# Substitutions in a minibinder against a bacterial coil containing protein

## The starting design

The starting design was a 70-residue minibinder directed at a bacterial coil containing protein, possibly a single domain of it. All structures and binding effects described here were computed, and none was measured experimentally.

Target sequence: MSEEVIKELEQRMAEIETLKSELWEQGQYDPMMEAEYWDCQIVIKQMKEGDQADVSDLEQKKHNGMIAAQQQIHKAAQEKK

Starting binder sequence: MKFSSDFTAEEFAELLEKTSSDEDLRRLYFALREALERADVKRKVEYLAVIKRINPRALNRKLFYVTIPQ

Predicted starting complex, target first:
Amino acid sequence: MSEEVIKELEQRMAEIETLKSELWEQGQYDPMMEAEYWDCQIVIKQMKEGDQADVSDLEQKKHNGMIAAQQQIHKAAQEKK
Amino acid sequence: MKFSSDFTAEEFAELLEKTSSDEDLRRLYFALREALERADVKRKVEYLAVIKRINPRALNRKLFYVTIPQ
């Protein structure tokens, strides 16, 4: 159960890394794919360490990745006003 | 259609099959993410399987992606 599921989640993370690189080359970013990536890591940690595993660092990385893209857009919009 | 964060992953998957509009897909996604955040690890795995099906469709529809100004 857990080993096979972990492998599937790791495969999904690798797929997202590839998609993220392709989008980045086109100047694009998908915060929902970023959120999925970190959710996969969170679940992997919880499966390995238990439901009570401390995932606060991973949650912060998820939040930061989503916020960083939004901040760049906000700065660009302000400068063009 | 009703979008509740109390739905099971199976219920979300059934709703996804019926979801045809961008607005409904967005509402489904955010309810599903709320359910994911509250779930234990077993249910998180199930919800992530549905998210894996949603995210390529949302990207193809350009629902959430942003263009980074360079």
């Amino acid at each position: 159960m857990s080993e096979e599921v972990i492998k599937e989640l790791e495969q999904r993370m690798a797929e997202i890394e590839t998609l993220k690189s392709e989008l980045w080359e086109q100047g694009q970013y998908d915060p929902m794919m970023e959120a999925e990536y970190w959710d996969c890591q969170i679940v992997i940690k919880q499966m390995k360490e238990g439901d009570q595993a401390d995932v606060s660092d991973l949650e912060q990385k998820k939040h930061n990745g989503m916020i960083a893209a939004q901040q760049q857009i906000h700065k660009a919009a302000q400068e063009k006003k | 259609m009703k979008f509740s964060s109390d739905f099971t992953a199976e219920e979300f998957a059934e709703l996804l099959e019926k979801t045809s509009s961008d607005e409904d897909l967005r509402r489904l996604y955010f309810a599903l993410r709320e359910a994911l955040e509250r779930a234990d690890v077993k249910r998180k795995v199930e919800y992530l399987a549905v998210i894996k099906r949603i995210n390529p469709r949302a990207l193809n529809r350009k629902l959430f992606y942003v263009t980074i100004p360079q």

The binder's second and third helices lay against a largely helical target surface. In helix 2, Arg33 and Glu37 formed salt bridges with target Asp39 and Lys62, respectively. Along helix 3, Val41 met target Gln46 and Met47, Leu48 covered target Asp39 and Val43, and Asn55 hydrogen-bonded to target Glu36 and the Met32 backbone. The binder's C-terminal loop ran beside target Gly27 to Asp30.

Each mutant was made from, and compared with, the best design so far, called the reference. All substitutions refer to the binder.

## The two contact helices

The mutant p.Leu36Phe + p.Pro56Asp had higher predicted affinity and became the reference. In helix 2, Leu36 had rested against target Asp39, and the larger phenylalanine also reached Val43. In helix 3, Pro56 had only grazed target Arg12, whereas aspartate formed a salt bridge with it. Better hydrophobic coverage and charge pairing were both plausible contributors, but their effects were not separated.

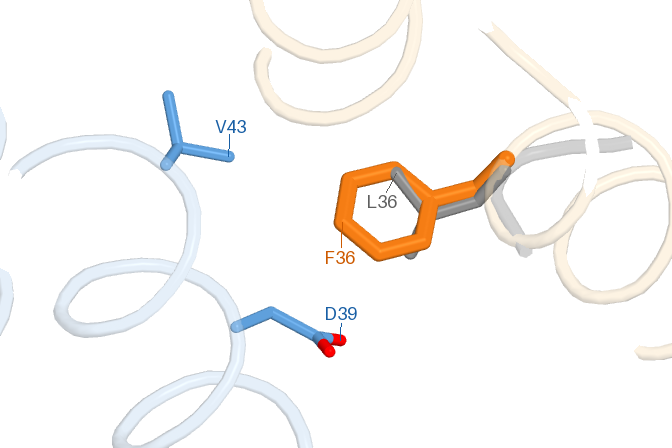
The p.Leu36Phe site with target Asp39 and Val43, showing the old side chain in gray, the new one in orange and target residues in blue. Here and below, any dashes link polar atoms that lie close in one sampled model; the description keeps to bonds found in a majority of the models.

With p.Leu59Val, predicted affinity was essentially unchanged, and the reference stood. The shorter helix 3 side chain kept target Leu19 and exchanged Leu23 for Met33, apparently an even trade of nonpolar partners.

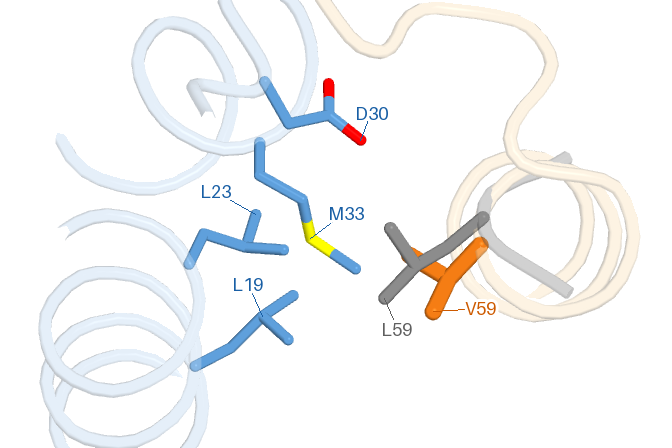
The p.Leu59Val site with target Leu19, Leu23, Asp30 and Met33.

The model found p.Glu37Arg + p.Asp56Leu about as likely to bind as the reference, and it was not kept. Binder Glu37 had paired with target Lys62 while lying near the acidic Asp39 and Glu59; arginine found no lasting partner. Leu56 gave up the bridge to target Arg12. Either these salt bridges mattered little, or relief of repulsion offset their loss.

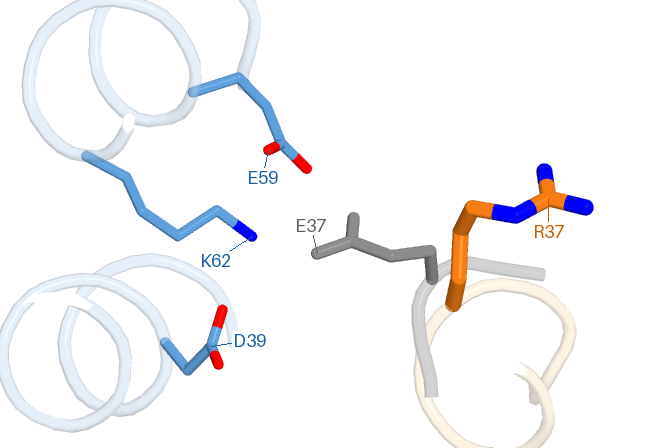
The p.Glu37Arg site with target Asp39, Glu59 and Lys62.

Predicted affinity was lower for p.Asn55Gly + p.Phe64Asp, which was discarded. Glycine removed the hydrogen bonds from helix 3 to target Met32 and Glu36, while aspartate in the C-terminal loop lost the contact Phe64 had made with target Met32. The binder also shifted. Loss of a polar anchor was a reasonable explanation, although either substitution could have been responsible.

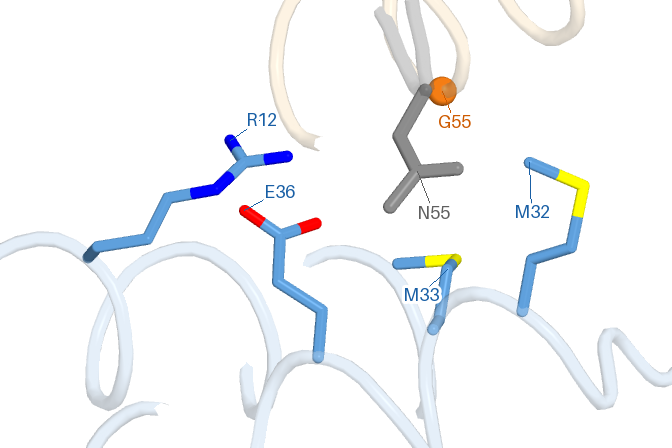
The p.Asn55Gly site with target Arg12, Met32, Met33 and Glu36.

The pair p.Glu37Tyr + p.Val45Ile left predicted affinity about level and was not adopted. Tyr37 merely brushed target Glu59, shedding both the attraction and the repulsions of glutamate. In helix 3, Ile45 retained target Val5 and added Val43 and Met47, yet the pair showed no net benefit from this wider nonpolar contact.

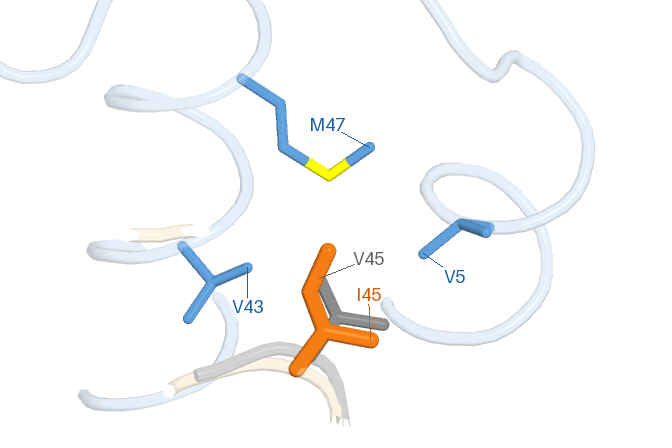
The p.Val45Ile site with target Val5, Val43 and Met47.

## The C-terminal loop and the helical face

By the model, p.Phe64Ser was more likely to bind, and it became the reference. The loop phenylalanine had leaned on target Met32, whereas serine only skimmed target Asp30. The binder repositioned, and its Phe30, Leu59 and Tyr65 lost contact with target Met32, Leu23 and Gln28, respectively. These losses did not explain the improvement.

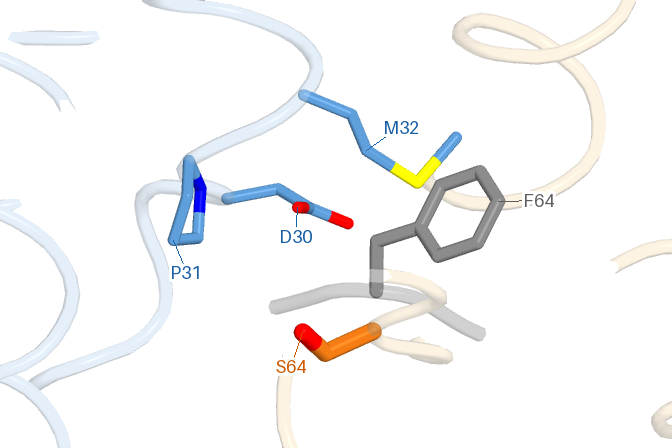
The p.Phe64Ser site with target Asp30, Pro31 and Met32.

No clear change in predicted affinity followed p.Lys52Arg + p.Thr67Pro, so the reference was retained. Arg52 in helix 3 gained a salt bridge to target Glu15 but, like lysine, lay against the positively charged target Arg12. In the loop, Pro67 lost threonine's contact with target Gln70.

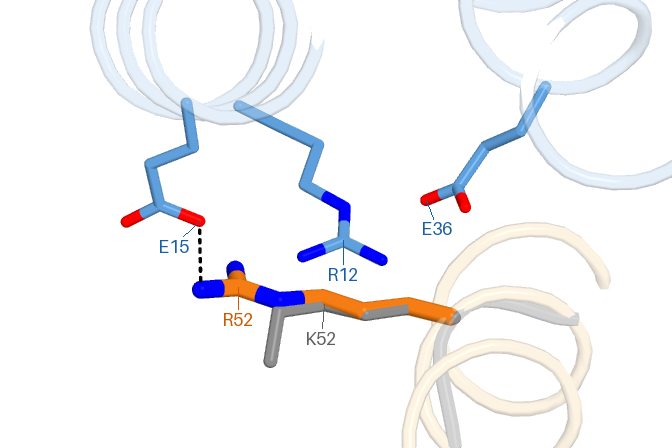
The p.Lys52Arg site with target Arg12, Glu15 and Glu36.

The mutant p.Arg33Tyr + p.Val41Thr had lower predicted affinity and was dropped. Tyr33 replaced the salt bridge to target Asp39 with a hydrogen bond and close packing. Thr41, at the start of helix 3, stayed against target Gln46 and Met47 and hydrogen-bonded to Asp51, as the valine backbone had done. The binder moved, and its Lys44 left target Gln46. A bulky ring at position 33 or added polarity at 41 may have fitted poorly.

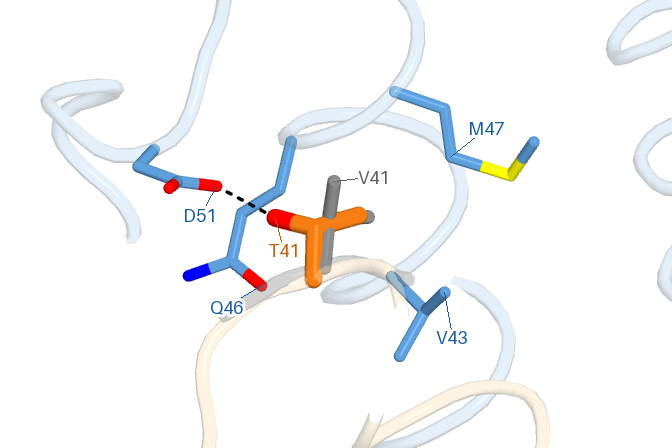
The p.Val41Thr site with target Val43, Gln46, Met47 and Asp51.

Predicted affinity was indifferent to p.Val66Pro, which was not carried forward. By this stage the loop valine made only glancing contact with target Met32 and Gln70, so little was presumably lost when proline made no persistent contact.

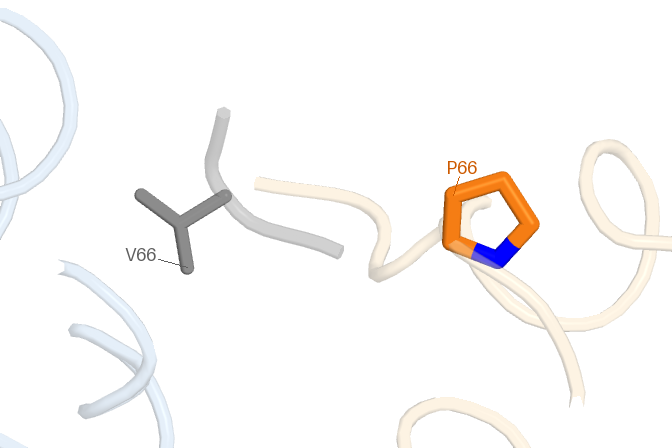
The p.Val66Pro site, with the old binder overlaid on the new pose and no target residue near enough to draw.

## The surface around target Met32 and Asp39

The substitution p.Asn55Phe gave far lower predicted affinity and was rejected. Phenylalanine still lay against target Met32 and Met33, but its ring could not reproduce the amide's hydrogen bonds to target Glu36 and the Met32 backbone. Together with the earlier glycine mutant, this suggested that the site required specific polar bonding.

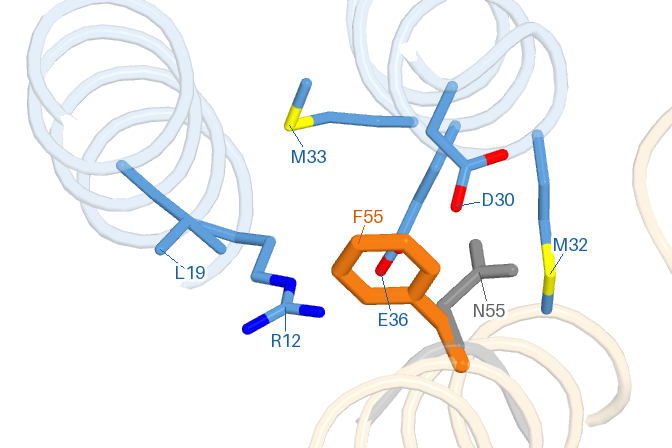
The p.Asn55Phe site with target Arg12, Leu19, Asp30, Met32, Met33 and Glu36.

The model rated p.Phe36Lys + p.Leu59Glu far less likely to bind, and the reference stayed. Lys36 formed a salt bridge with target Asp39, but lost target Val43 and approached the like-charged Lys62. Glu59 no longer held target Leu19, and the binder shifted. Placing charges where nonpolar side chains had met probably cost more than the new bridge returned, although the share of each substitution was unknown.

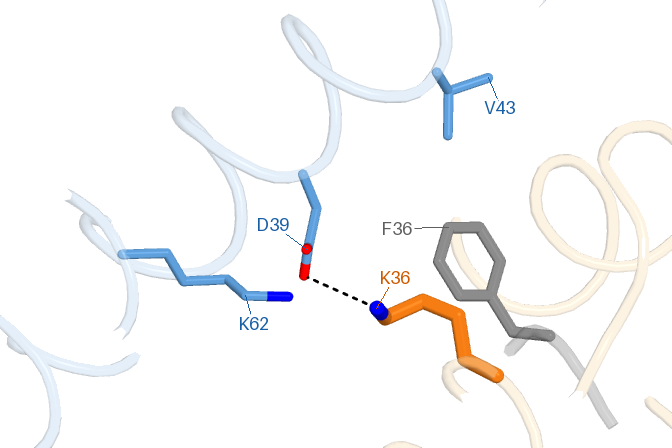
The p.Phe36Lys site with target Asp39, Val43 and Lys62.

For p.Arg33Gln + p.Thr67Pro, predicted affinity was higher, and both substitutions entered the reference. Arg33 had paired with target Asp39 at the price of lying near target Lys62. Neutral glutamine, which can both donate and accept hydrogen bonds, engaged each of them. Pro67 kept only a faint contact with target Gln70, while binder Arg26 gained a salt bridge to target Asp30 and contact with Met32. Glutamine offered the clearer chemical rationale, but was never tested alone.

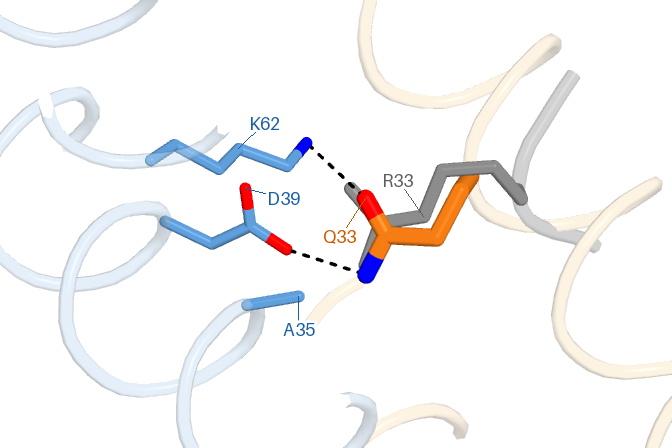
The p.Arg33Gln site with target Ala35, Asp39 and Lys62.

## The end of helix 3 and the adjoining loop

Introduced alone into this reference, p.Lys52Arg lowered predicted affinity and was not kept. Arginine again added a bridge to target Glu15 while remaining beside Arg12. However, the binder moved, and its Arg26 lost target Asp30 and Met32. These distant losses may have outweighed the local gain.

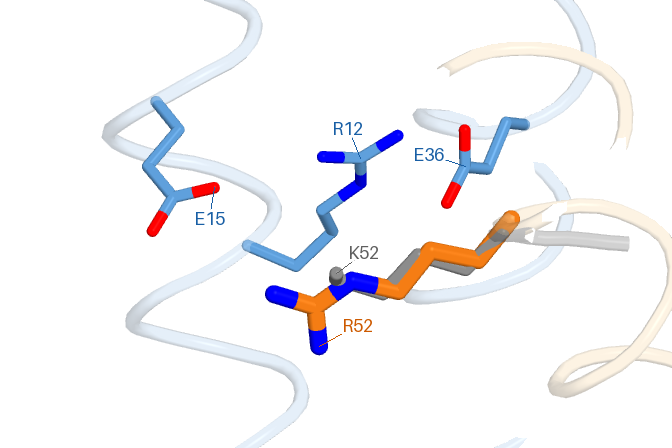
The p.Lys52Arg site with target Arg12, Glu15 and Glu36.

The combination p.Asp56Glu + p.Tyr65Leu was less likely to bind, by the model, and was set aside. Glu56 preserved the charge but not the salt bridge to target Arg12, perhaps because of its extra length. In the loop, Tyr65 had hydrogen-bonded to target Gln70 and lain against it and Ile73; leucine maintained none of this. Binder Arg26 again lost its partners, leaving several possible causes.

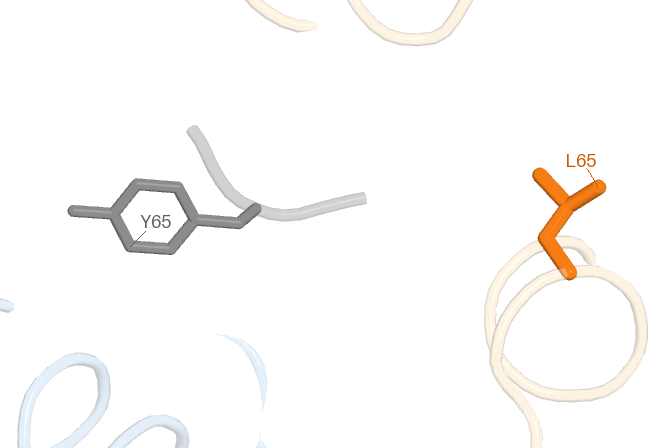
The p.Tyr65Leu site, with the old binder overlaid on the new pose and no target residue near enough to draw.

Predicted affinity held steady with p.Tyr65Phe + p.Val66Pro, and the reference was unchanged. Phe65 lost the hydrogen bond to target Gln70 but kept Ile73 and reached Gln28 and Asp30, while the backbone of binder Pro66 bonded to target Gln70. The tyrosine hydroxyl thus seemed dispensable, at least alongside this proline.

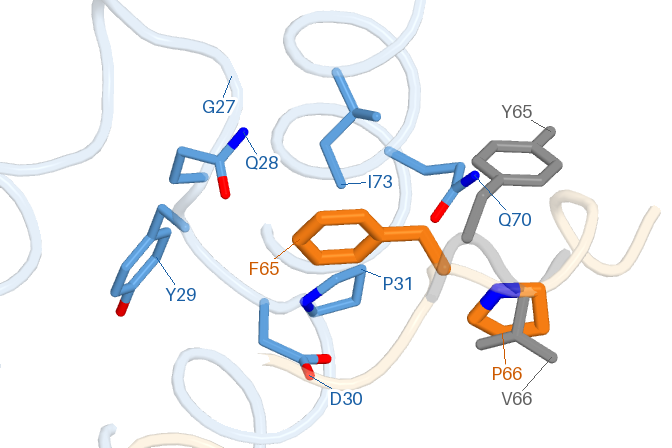
The p.Tyr65Phe + p.Val66Pro sites with target Gly27 to Pro31, Gln70 and Ile73.

With p.Asn60Ala, predicted affinity was lower, so asparagine was retained. Neither side chain at this helix 3 position made sustained contact with the target, so direct contacts offered no explanation. The binder shifted and its Arg26 lost target Asp30 and Met32, suggesting an indirect effect on placement.

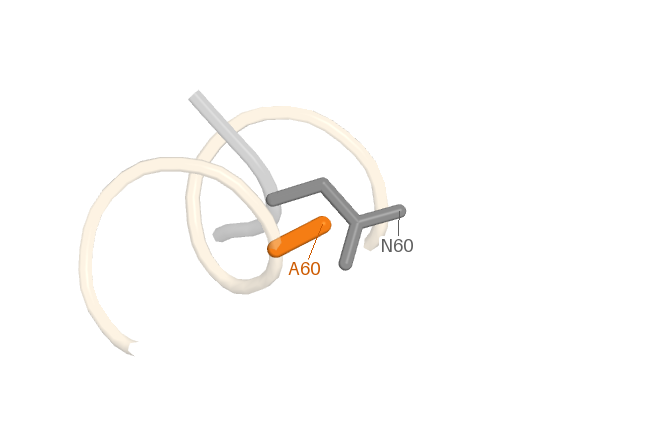
The p.Asn60Ala site, with no target residue near enough to draw.

## The whole interface

The best design carried p.Arg33Gln + p.Leu36Phe + p.Pro56Asp + p.Phe64Ser + p.Thr67Pro. Its predicted affinity was far higher than that of the starting design, and its interface was modelled with confidence.

Final binder sequence: MKFSSDFTAEEFAELLEKTSSDEDLRRLYFALQEAFERADVKRKVEYLAVIKRINDRALNRKLSYVPIPQ

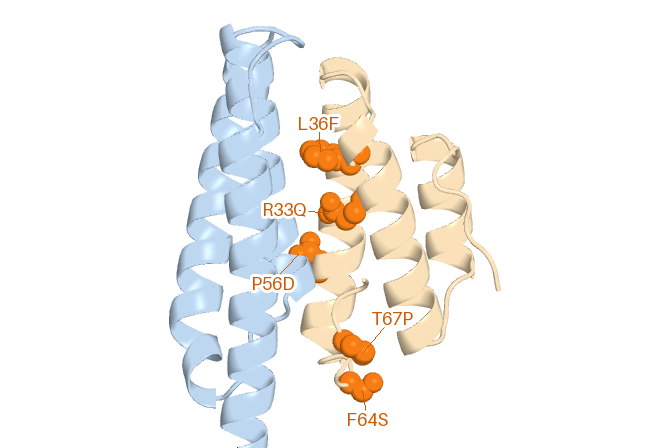
The final complex, with the target in pale blue, the binder in pale orange and side chains that differ from the start as orange spheres.

The predictions favored a binder combining nonpolar coverage with well-placed amides. The clearest requirement was Asn55, bonded to target Glu36 and the Met32 backbone. Binder Phe36 and Leu48 covered target Val43, while binder Val41 and Leu59 met target Met47 and Leu19, respectively. Paired substitutions gave more tentative support to Gln33 between target Asp39 and Lys62, and to an aromatic residue at binder position 65 against target Ile73. Asp56 suited target Arg12, although one mutant lost that bridge without net cost. Serine was preferred to phenylalanine at binder position 64, and asparagine to alanine at 60, for reasons the contacts left unclear.

The predictions disfavored removing the amide at binder position 55, charging positions 36 and 59 together, combining Tyr33 with Thr41 or Glu56 with Leu65, and placing arginine at 52 in the final design. An added salt bridge was not in itself enough to raise predicted affinity, particularly when the binder moved and gave up contacts elsewhere.